Q: The target is gibberellin regulated protein from Carya illinoinensis: MNLLCDCKGKCNYRCSKASRHKMCIRACNTCCSRCNCVPPGTSGNYEVCPCYWHMTTHGGRRKCP
The starting antibody Fv, numbered sequentially along each chain, is: VH: QVQLQQSGPDVVRPGVSVKISCKGSGYTFTSHLMHWVKQSHAKSLEWIGVIRPKKDITKYNQKFKGKAAITVDKSSSTAYLELARLTSEDSAIYYCASEDQHEYKIYWGQGTSVTVSS VL: DIVLTQSPATLSVTPGDSVSLSCRASQTVSLKLHWYQQKSHESPRLLIKYAKILDSGIPSRFSGSGSGTDFTLSINSVETEDFGMYFCQQTKNDEATFGAGTKLELK

Predicted complex (target, then binder):
Amino acid sequence: MNLLCDCKGKCNYRCSKASRHKMCIRACNTCCSRCNCVPPGTSGNYEVCPCYWHMTTHGGRRKCP
Amino acid sequence: QVQLQQSGPDVVRPGVSVKISCKGSGYTFTSHLMHWVKQSHAKSLEWIGVIRPKKDITKYNQKFKGKAAITVDKSSSTAYLELARLTSEDSAIYYCASEDQHEYKIYWGQGTSVTVSS
Amino acid sequence: DIVLTQSPATLSVTPGDSVSLSCRASQTVSLKLHWYQQKSHESPRLLIKYAKILDSGIPSRFSGSGSGTDFTLSINSVETEDFGMYFCQQTKNDEATFGAGTKLELK
């Protein structure tokens, strides 16, 4: 569909170093499906994906890993 | 070690077509996007298009629709750029470039010179 | 659609000088602006990605700034190996456009 946004592949990579892998994968894919973007690397670089960066939980904490 | 090896220089007559190859090694070929870029004598760079080898999905710069065709052969880890109905304006160096979207790394082939002589 | 305008076209400097190269987009590209170096007879080399992220292996004297339409590549204390062409590239909407480049040359 979108050449640059393979949410499954990007989230598998993004979460590859996460201690809570299954939770990371679930959150990442939720955020990616809404934003069509995952920051590069396994951490940081949120500025590349503002939609992903600014998604929050009901408690106001950052939702996306 | 990602490496992209392109086919050698081509000197061709106007009106025919040429097919340039780009063989990838040192990575899983289908995990990267493959781009093609034209560099003319004026040193300007023009993006031709991209293919996602895993799904055979392409996107082209509008300027190159009808001129360029991008394909892959997954079994040989090779991408191709075919240029049709060549004119002198097609004389350039053509690069393949592999994109790792996970870390956003770009790896470039050595370039292929195409000369269209009358 | 999106035009990238680089200035100046040529920048003549002495090693040790610090310089800034400009890239201006005709419409917002957000942070999807990248910088490449190309030396004579070589393929392009990615320097800066997403406006300000240094690619691995690139010396820290290179840095990038900007977002939206106005972007800058800075080189702190130019070295002799830095001479060559510098291109900006935008990648908005799964497409790509390059600027015409800035030539960095020895004064």

A: Every structure and binding outcome here is a computer prediction, not a measurement.

Q: True or false: VH L33Y+K59N is predicted to weaken binding.

A: True. In CDR-H1, VH L33 only grazes target L4, whereas tyrosine packs against it and hydrogen-bonds to its backbone. VH N59 in CDR-H2 adds contact with target L3. However, VH R52 and Q101 lose their hydrogen bonds to the backbone of target L3 and L4, which may outweigh the gains.

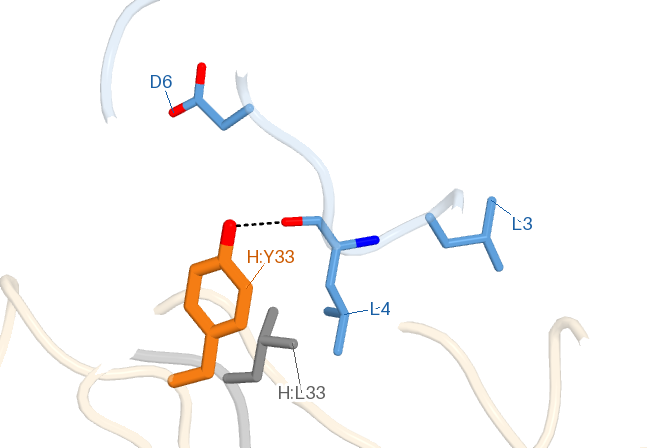
VH L33Y near target L3, L4 and D6, with the old side chain gray, the new one orange and target residues blue. Here and below, any dashes link polar atoms that lie close in one sampled model; the text goes by what most predictions agree on, which may be fewer bonds.

Q: Does VH Q101R + VL Y50A improve predicted binding?

A: No, it worsens it. In CDR-H3, arginine trades glutamine's bond to the target L4 backbone for a salt bridge with target D6. In CDR-L2, alanine keeps tyrosine's contact with target V48 but misses P40. The pose shifts, and either substitution could be responsible.

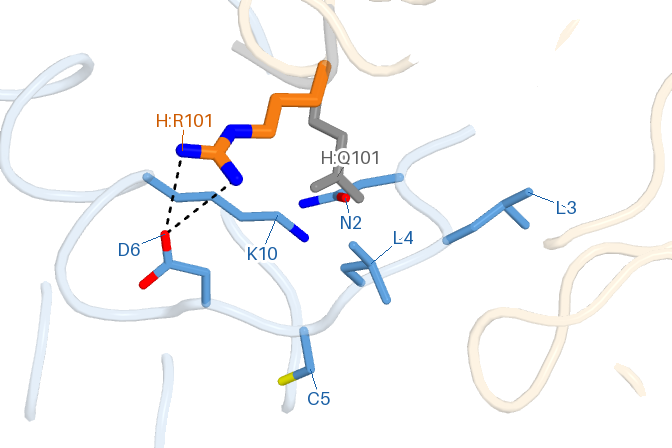
VH Q101R beside target L4, D6 and K10.

Q: Is the binder expected to be worse than the baseline after VL D94I?

A: No, it is about the same. Aspartate and isoleucine at this CDR-L3 position both rest against target L4, so a greasier side chain seems to add little.

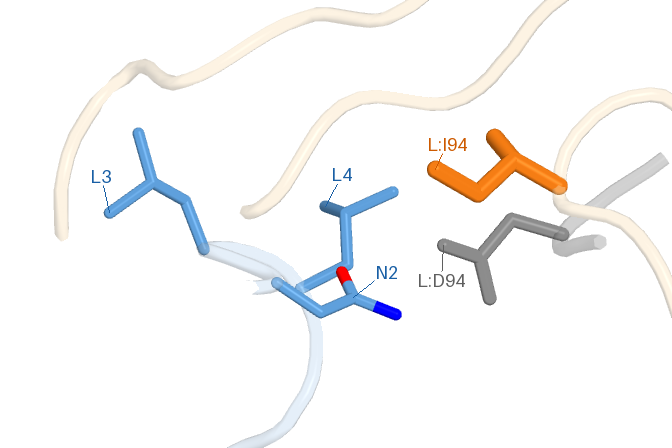
VL D94I beside target N2, L3 and L4.

Q: Which is modelled to bind more tightly, VH H102Y+E103K or the baseline?

A: The baseline. In CDR-H3, VH Y102 still lies against target G9, K10 and Y13 and gains a hydrogen bond to D6, but loses histidine's bonds to the G9 and G41 backbone. VH K103 drops glutamate's hydrogen bond to target Y13. The lost polar anchors may explain the decline.

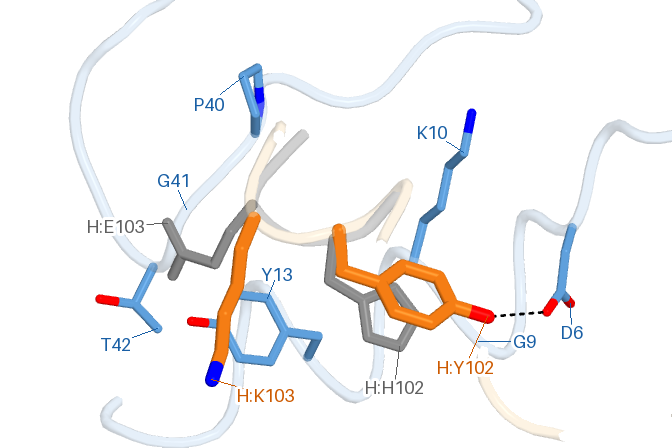
VH H102Y+E103K among target D6, G9, Y13 and G41.

Q: Does VH I106M + VL K32Y bring stronger predicted binding?

A: Yes, and this variant becomes the baseline. In CDR-L1, VL K32 has no stable contact, while tyrosine reaches the backbone of target V48 with a hydrogen bond. VH 106 in CDR-H3 makes no lasting contact either way. The new bond is a plausible cause, but the substitutions are not separated.

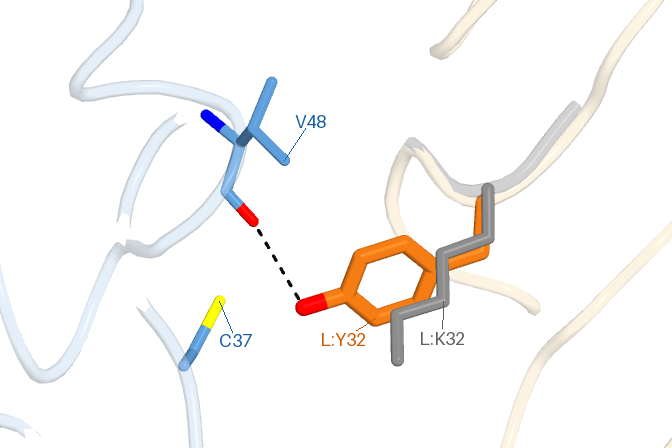
VL K32Y near target C37 and V48.

Q: True or false: VL Y32I+Y50R is expected to weaken binding.

A: True, severely. It removes both tyrosines serving the target's P40 and V48 patch. Isoleucine cannot form a side-chain hydrogen bond, and arginine brings charge to a nonpolar surface, but the model cannot place this variant reliably, so those reasons are conjecture.

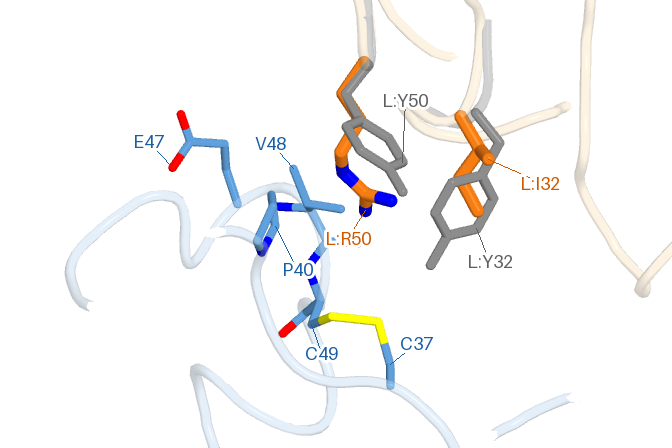
VL Y32I+Y50R laid onto the baseline pose, near target P40 and V48.

Q: Does VH I57T + VL Y32S improve modelled binding?

A: No, it makes it worse. VH I57 in CDR-H2 covers target L3, and VL Y32 bonds to the target V48 backbone. Neither smaller replacement holds a contact. VH R52 also loses the salt bridge it has with target D6 in this baseline.

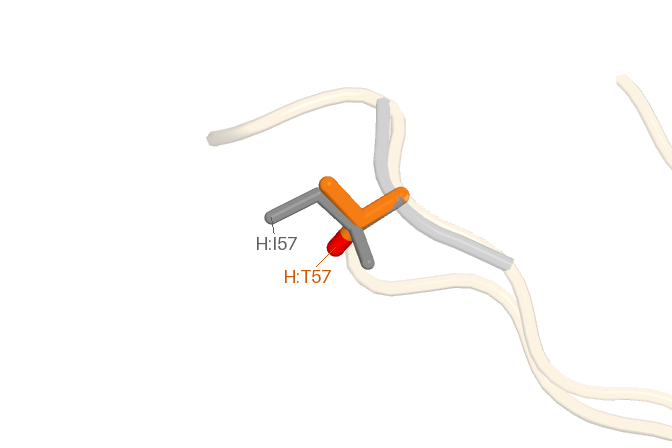
VH I57T, with the old binder laid onto the new pose and no target residue close enough to draw.

Q: Is VH K59R + VL Y50N predicted to be a worse binder than the baseline?

A: Yes. VH 59 touches target L4 as either lysine or arginine. VL N50 gains a hydrogen bond to the target V48 backbone but gives up the ring's contact with P40. The pose moves and VH I57 leaves target L3, so lost packing may be the cost.

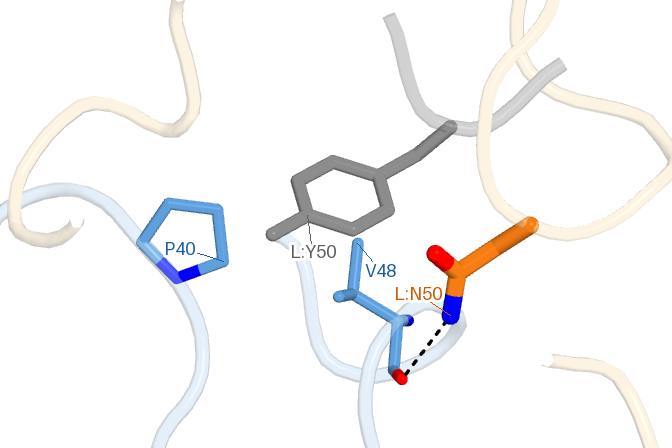
VL Y50N beside target P40 and V48.

Q: Compare VL Y32T+Y50F with the baseline: which has tighter predicted binding?

A: Neither; they look equivalent, and the baseline stays. VL F50 covers target P40 and V48 as tyrosine does, suggesting the hydroxyl is dispensable. VL T32 loses the bond to target V48, so that bond is not essential, at least alongside VL F50.

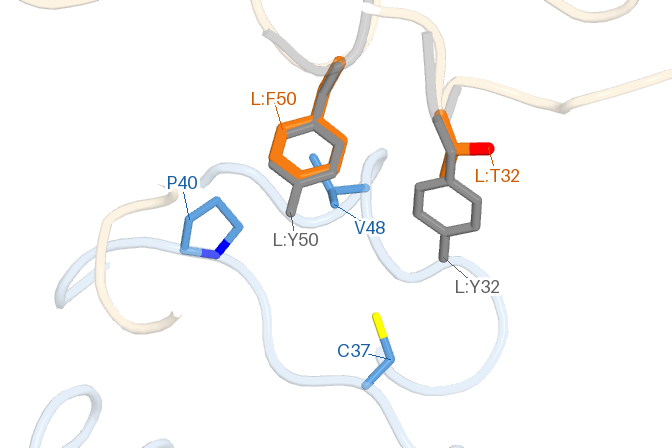
VL Y32T+Y50F near target C37, P40 and V48.

Q: Does VH Q101Y + VL Y50I bring stronger computed binding?

A: No, it weakens sharply, and no trustworthy pose emerges. The variant replaces both the glutamine bonded to the target L4 backbone and the ring over P40 and V48. Either loss could matter.

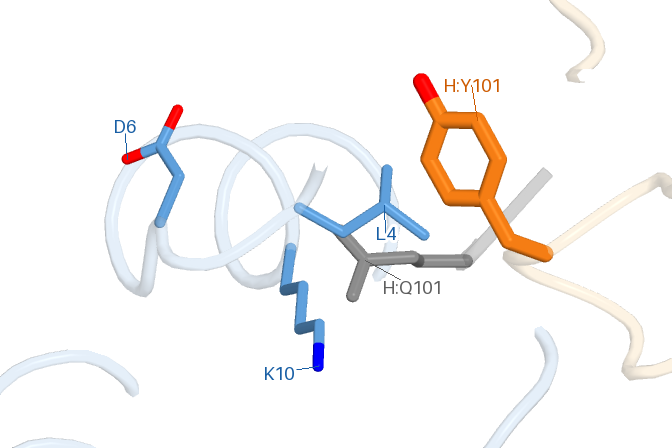
VH Q101Y near target L4, D6 and K10.

Q: True or false: VH H102K + VL E95T lowers predicted affinity.

A: False, it raises it, and both substitutions join the baseline. VH K102 loses histidine's bond to target G9 but lies along G9 and Y13 and keeps the backbone-to-backbone bond with G41. Neighbouring VH Q101 gains hydrogen bonds to target K10 and the D6 backbone, which may explain the gain. VL 95 in CDR-L3 holds no contact before or after, though an indirect effect remains possible.

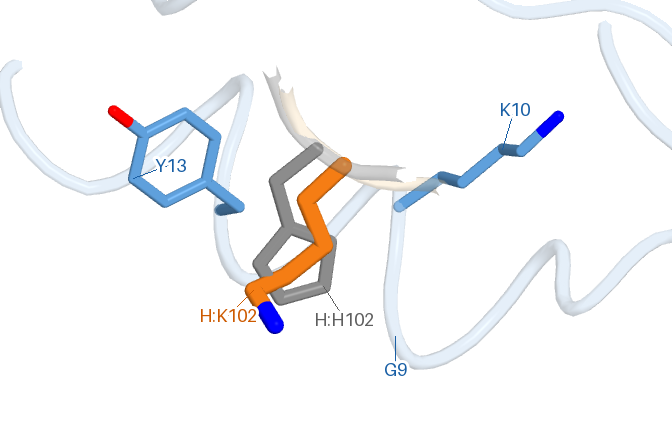
VH H102K beside target G9, K10 and Y13.

Q: Does VH L33F + VL L31F improve expected binding?

A: No, it makes it far worse. VL 31 in CDR-L1 meets target E47 either way. VH F33 touches target M1 rather than L4, and VH Q101 loses its bonds to the target L4 and D6 backbone. The ring at VH 33 may disturb that segment.

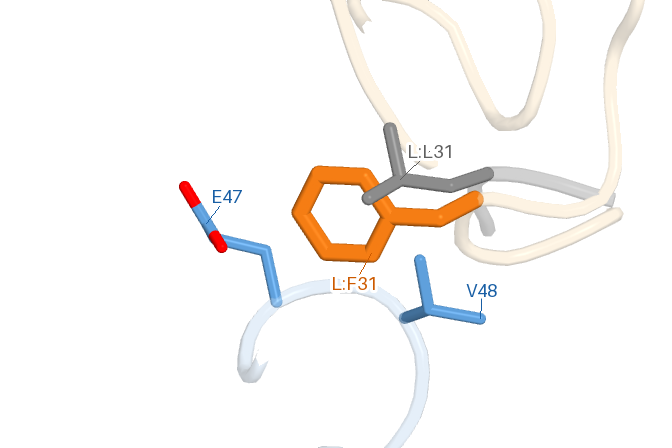
VL L31F beside target E47 and V48.

Q: Is the binder predicted to be worse than the baseline after VL Y50I alone?

A: Yes, much worse. Isoleucine still touches target P40 and V48, and VH Q101 loses its bond to target K10. That hardly explains so large a drop, but a flat ring may fit this patch better than a branched chain.

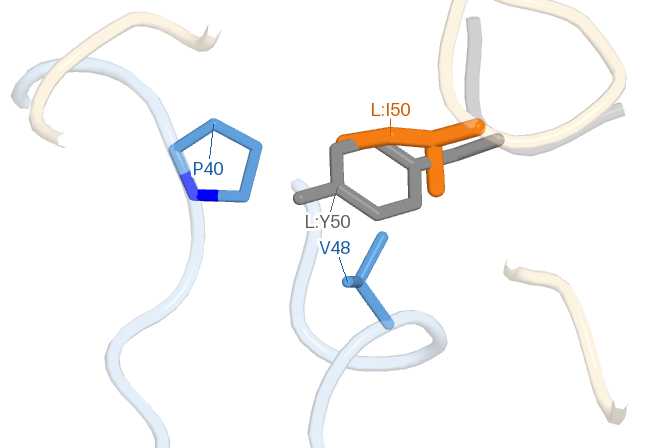
VL Y50I beside target P40 and V48.

Q: Which is computed to bind more tightly, VH R52F or the baseline?

A: The variant, which becomes the baseline. In CDR-H2, phenylalanine keeps arginine's packing on target L4 and D6 while giving up the L3 backbone bond and the D6 salt bridge. VH K54 now pairs with target D6, and VH K55 bonds to the target C5 backbone. The ring seems to supply the packing while its neighbours take over the polar work.

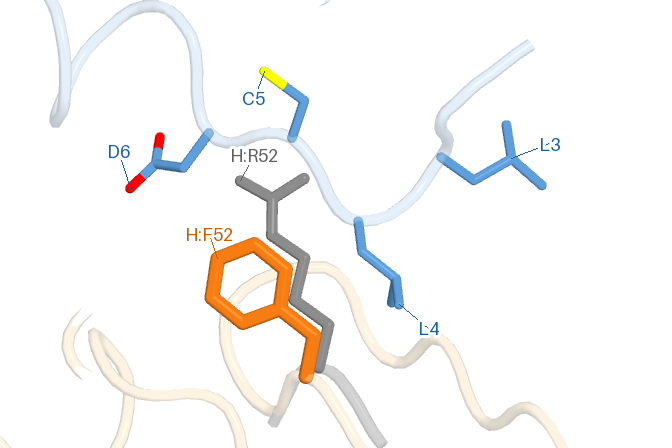
VH R52F beside target L3, L4, C5 and D6.

Q: Does VH F52V + VL D94V bring stronger predicted binding?

A: No, it weakens greatly. VH V52 only brushes target L4, and VL V94 loses aspartate's contacts with target N2 and L4. VH K54, K55 and I57 also lose contacts, suggesting that valine at VH 52 is too small to support the CDR-H2 grip.

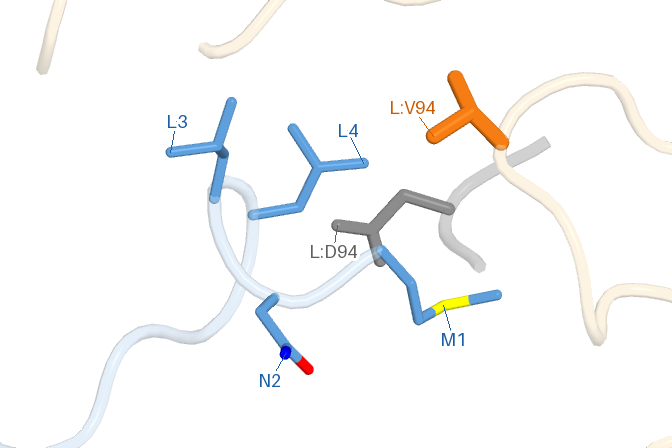
VL D94V near target M1, N2, L3 and L4.

Q: True or false: VH L33W weakens modelled binding.

A: True, by a wide margin. Tryptophan packs against target L4, as leucine now does, but VH Q101 loses its bonds to the target L4 and D6 backbone. All three aromatic variants at VH 33 lose that L4 bond, which points to crowding.

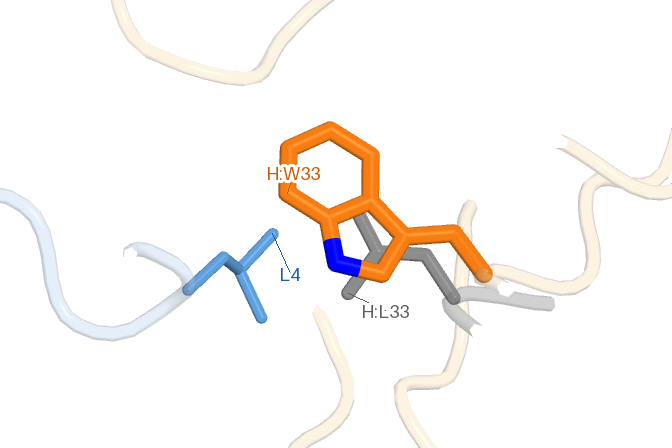
VH L33W beside target L4.

Q: Does VH Q101H + VL L31M improve predicted binding?

A: No, it worsens it. VH H101 touches target D6 and K10 and hydrogen-bonds to D6, but lacks glutamine's bonds to K10 and the L4 and D6 backbone. VL M31 largely slips off target E47. A new salt bridge from VL K52 to E47 apparently does not compensate.

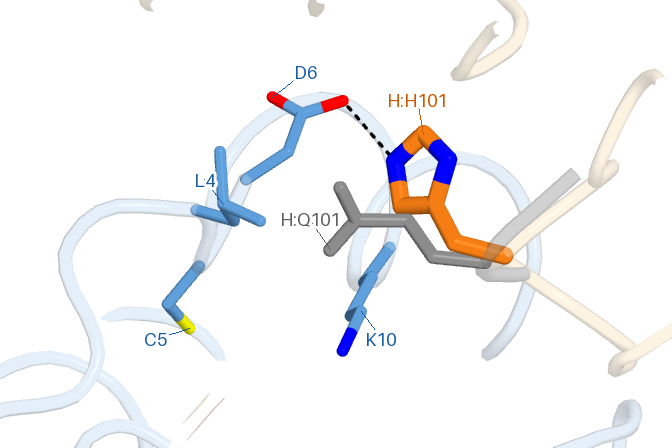
VH Q101H among target L4, C5, D6 and K10.

Q: Is the binder expected to be worse than the baseline after VL D94V alone?

A: No, it is about the same, so the baseline stays. Valine gives up the contacts with target N2 and L4, while VH V50 picks up L4. This points to VH F52V as the main cause of the earlier pair's large drop.

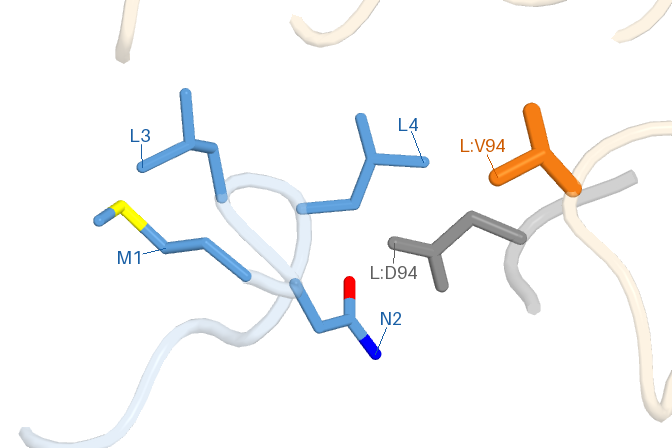
VL D94V near target N2, L3 and L4.

Q: Which design is best overall?

A: The one carrying VH R52F+H102K+I106M and VL K32Y+E95T. It is predicted to bind far better than the start, with moderate confidence in its interface: VH: QVQLQQSGPDVVRPGVSVKISCKGSGYTFTSHLMHWVKQSHAKSLEWIGVIFPKKDITKYNQKFKGKAAITVDKSSSTAYLELARLTSEDSAIYYCASEDQKEYKMYWGQGTSVTVSS VL: DIVLTQSPATLSVTPGDSVSLSCRASQTVSLYLHWYQQKSHESPRLLIKYAKILDSGIPSRFSGSGSGTDFTLSINSVETEDFGMYFCQQTKNDTATFGAGTKLELK

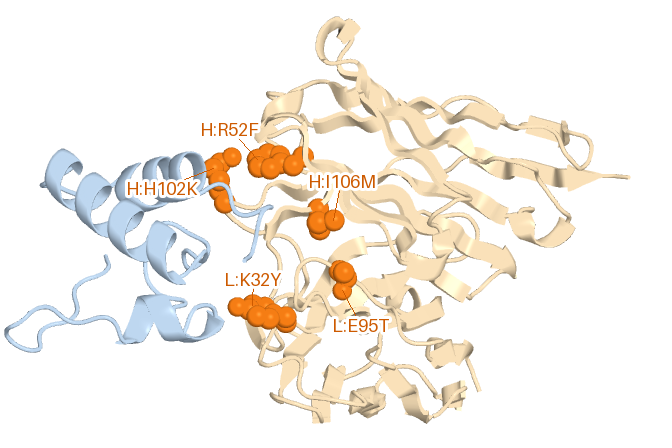
The final complex, with the target pale blue, the binder pale orange and the changed side chains as orange spheres.

Q: What does this target want from a binder?

A: The predictions favor packing around target L3 and L4, combined with hydrogen bonds to the backbone from L4 to D6. That means a modest leucine at VH 33, phenylalanine at VH 52 and isoleucine at VH 57, with VH K54 and K55 reaching target D6 and C5. Glutamine suits VH 101, probably because its amide both donates and accepts hydrogen bonds. VH K102 and E103 engage target G9, Y13 and G41.

Target P40 and V48 favor an aromatic ring at VL 50. VL Y32 adds a backbone bond that seems replaceable, and VL 94 tolerates aspartate, isoleucine or valine.

The predictions disfavor aromatics at VH 33, valine at VH 52 and nonaromatic residues at VL 50. Every variant replacing VH Q101 also fares worse, although each carries a second substitution.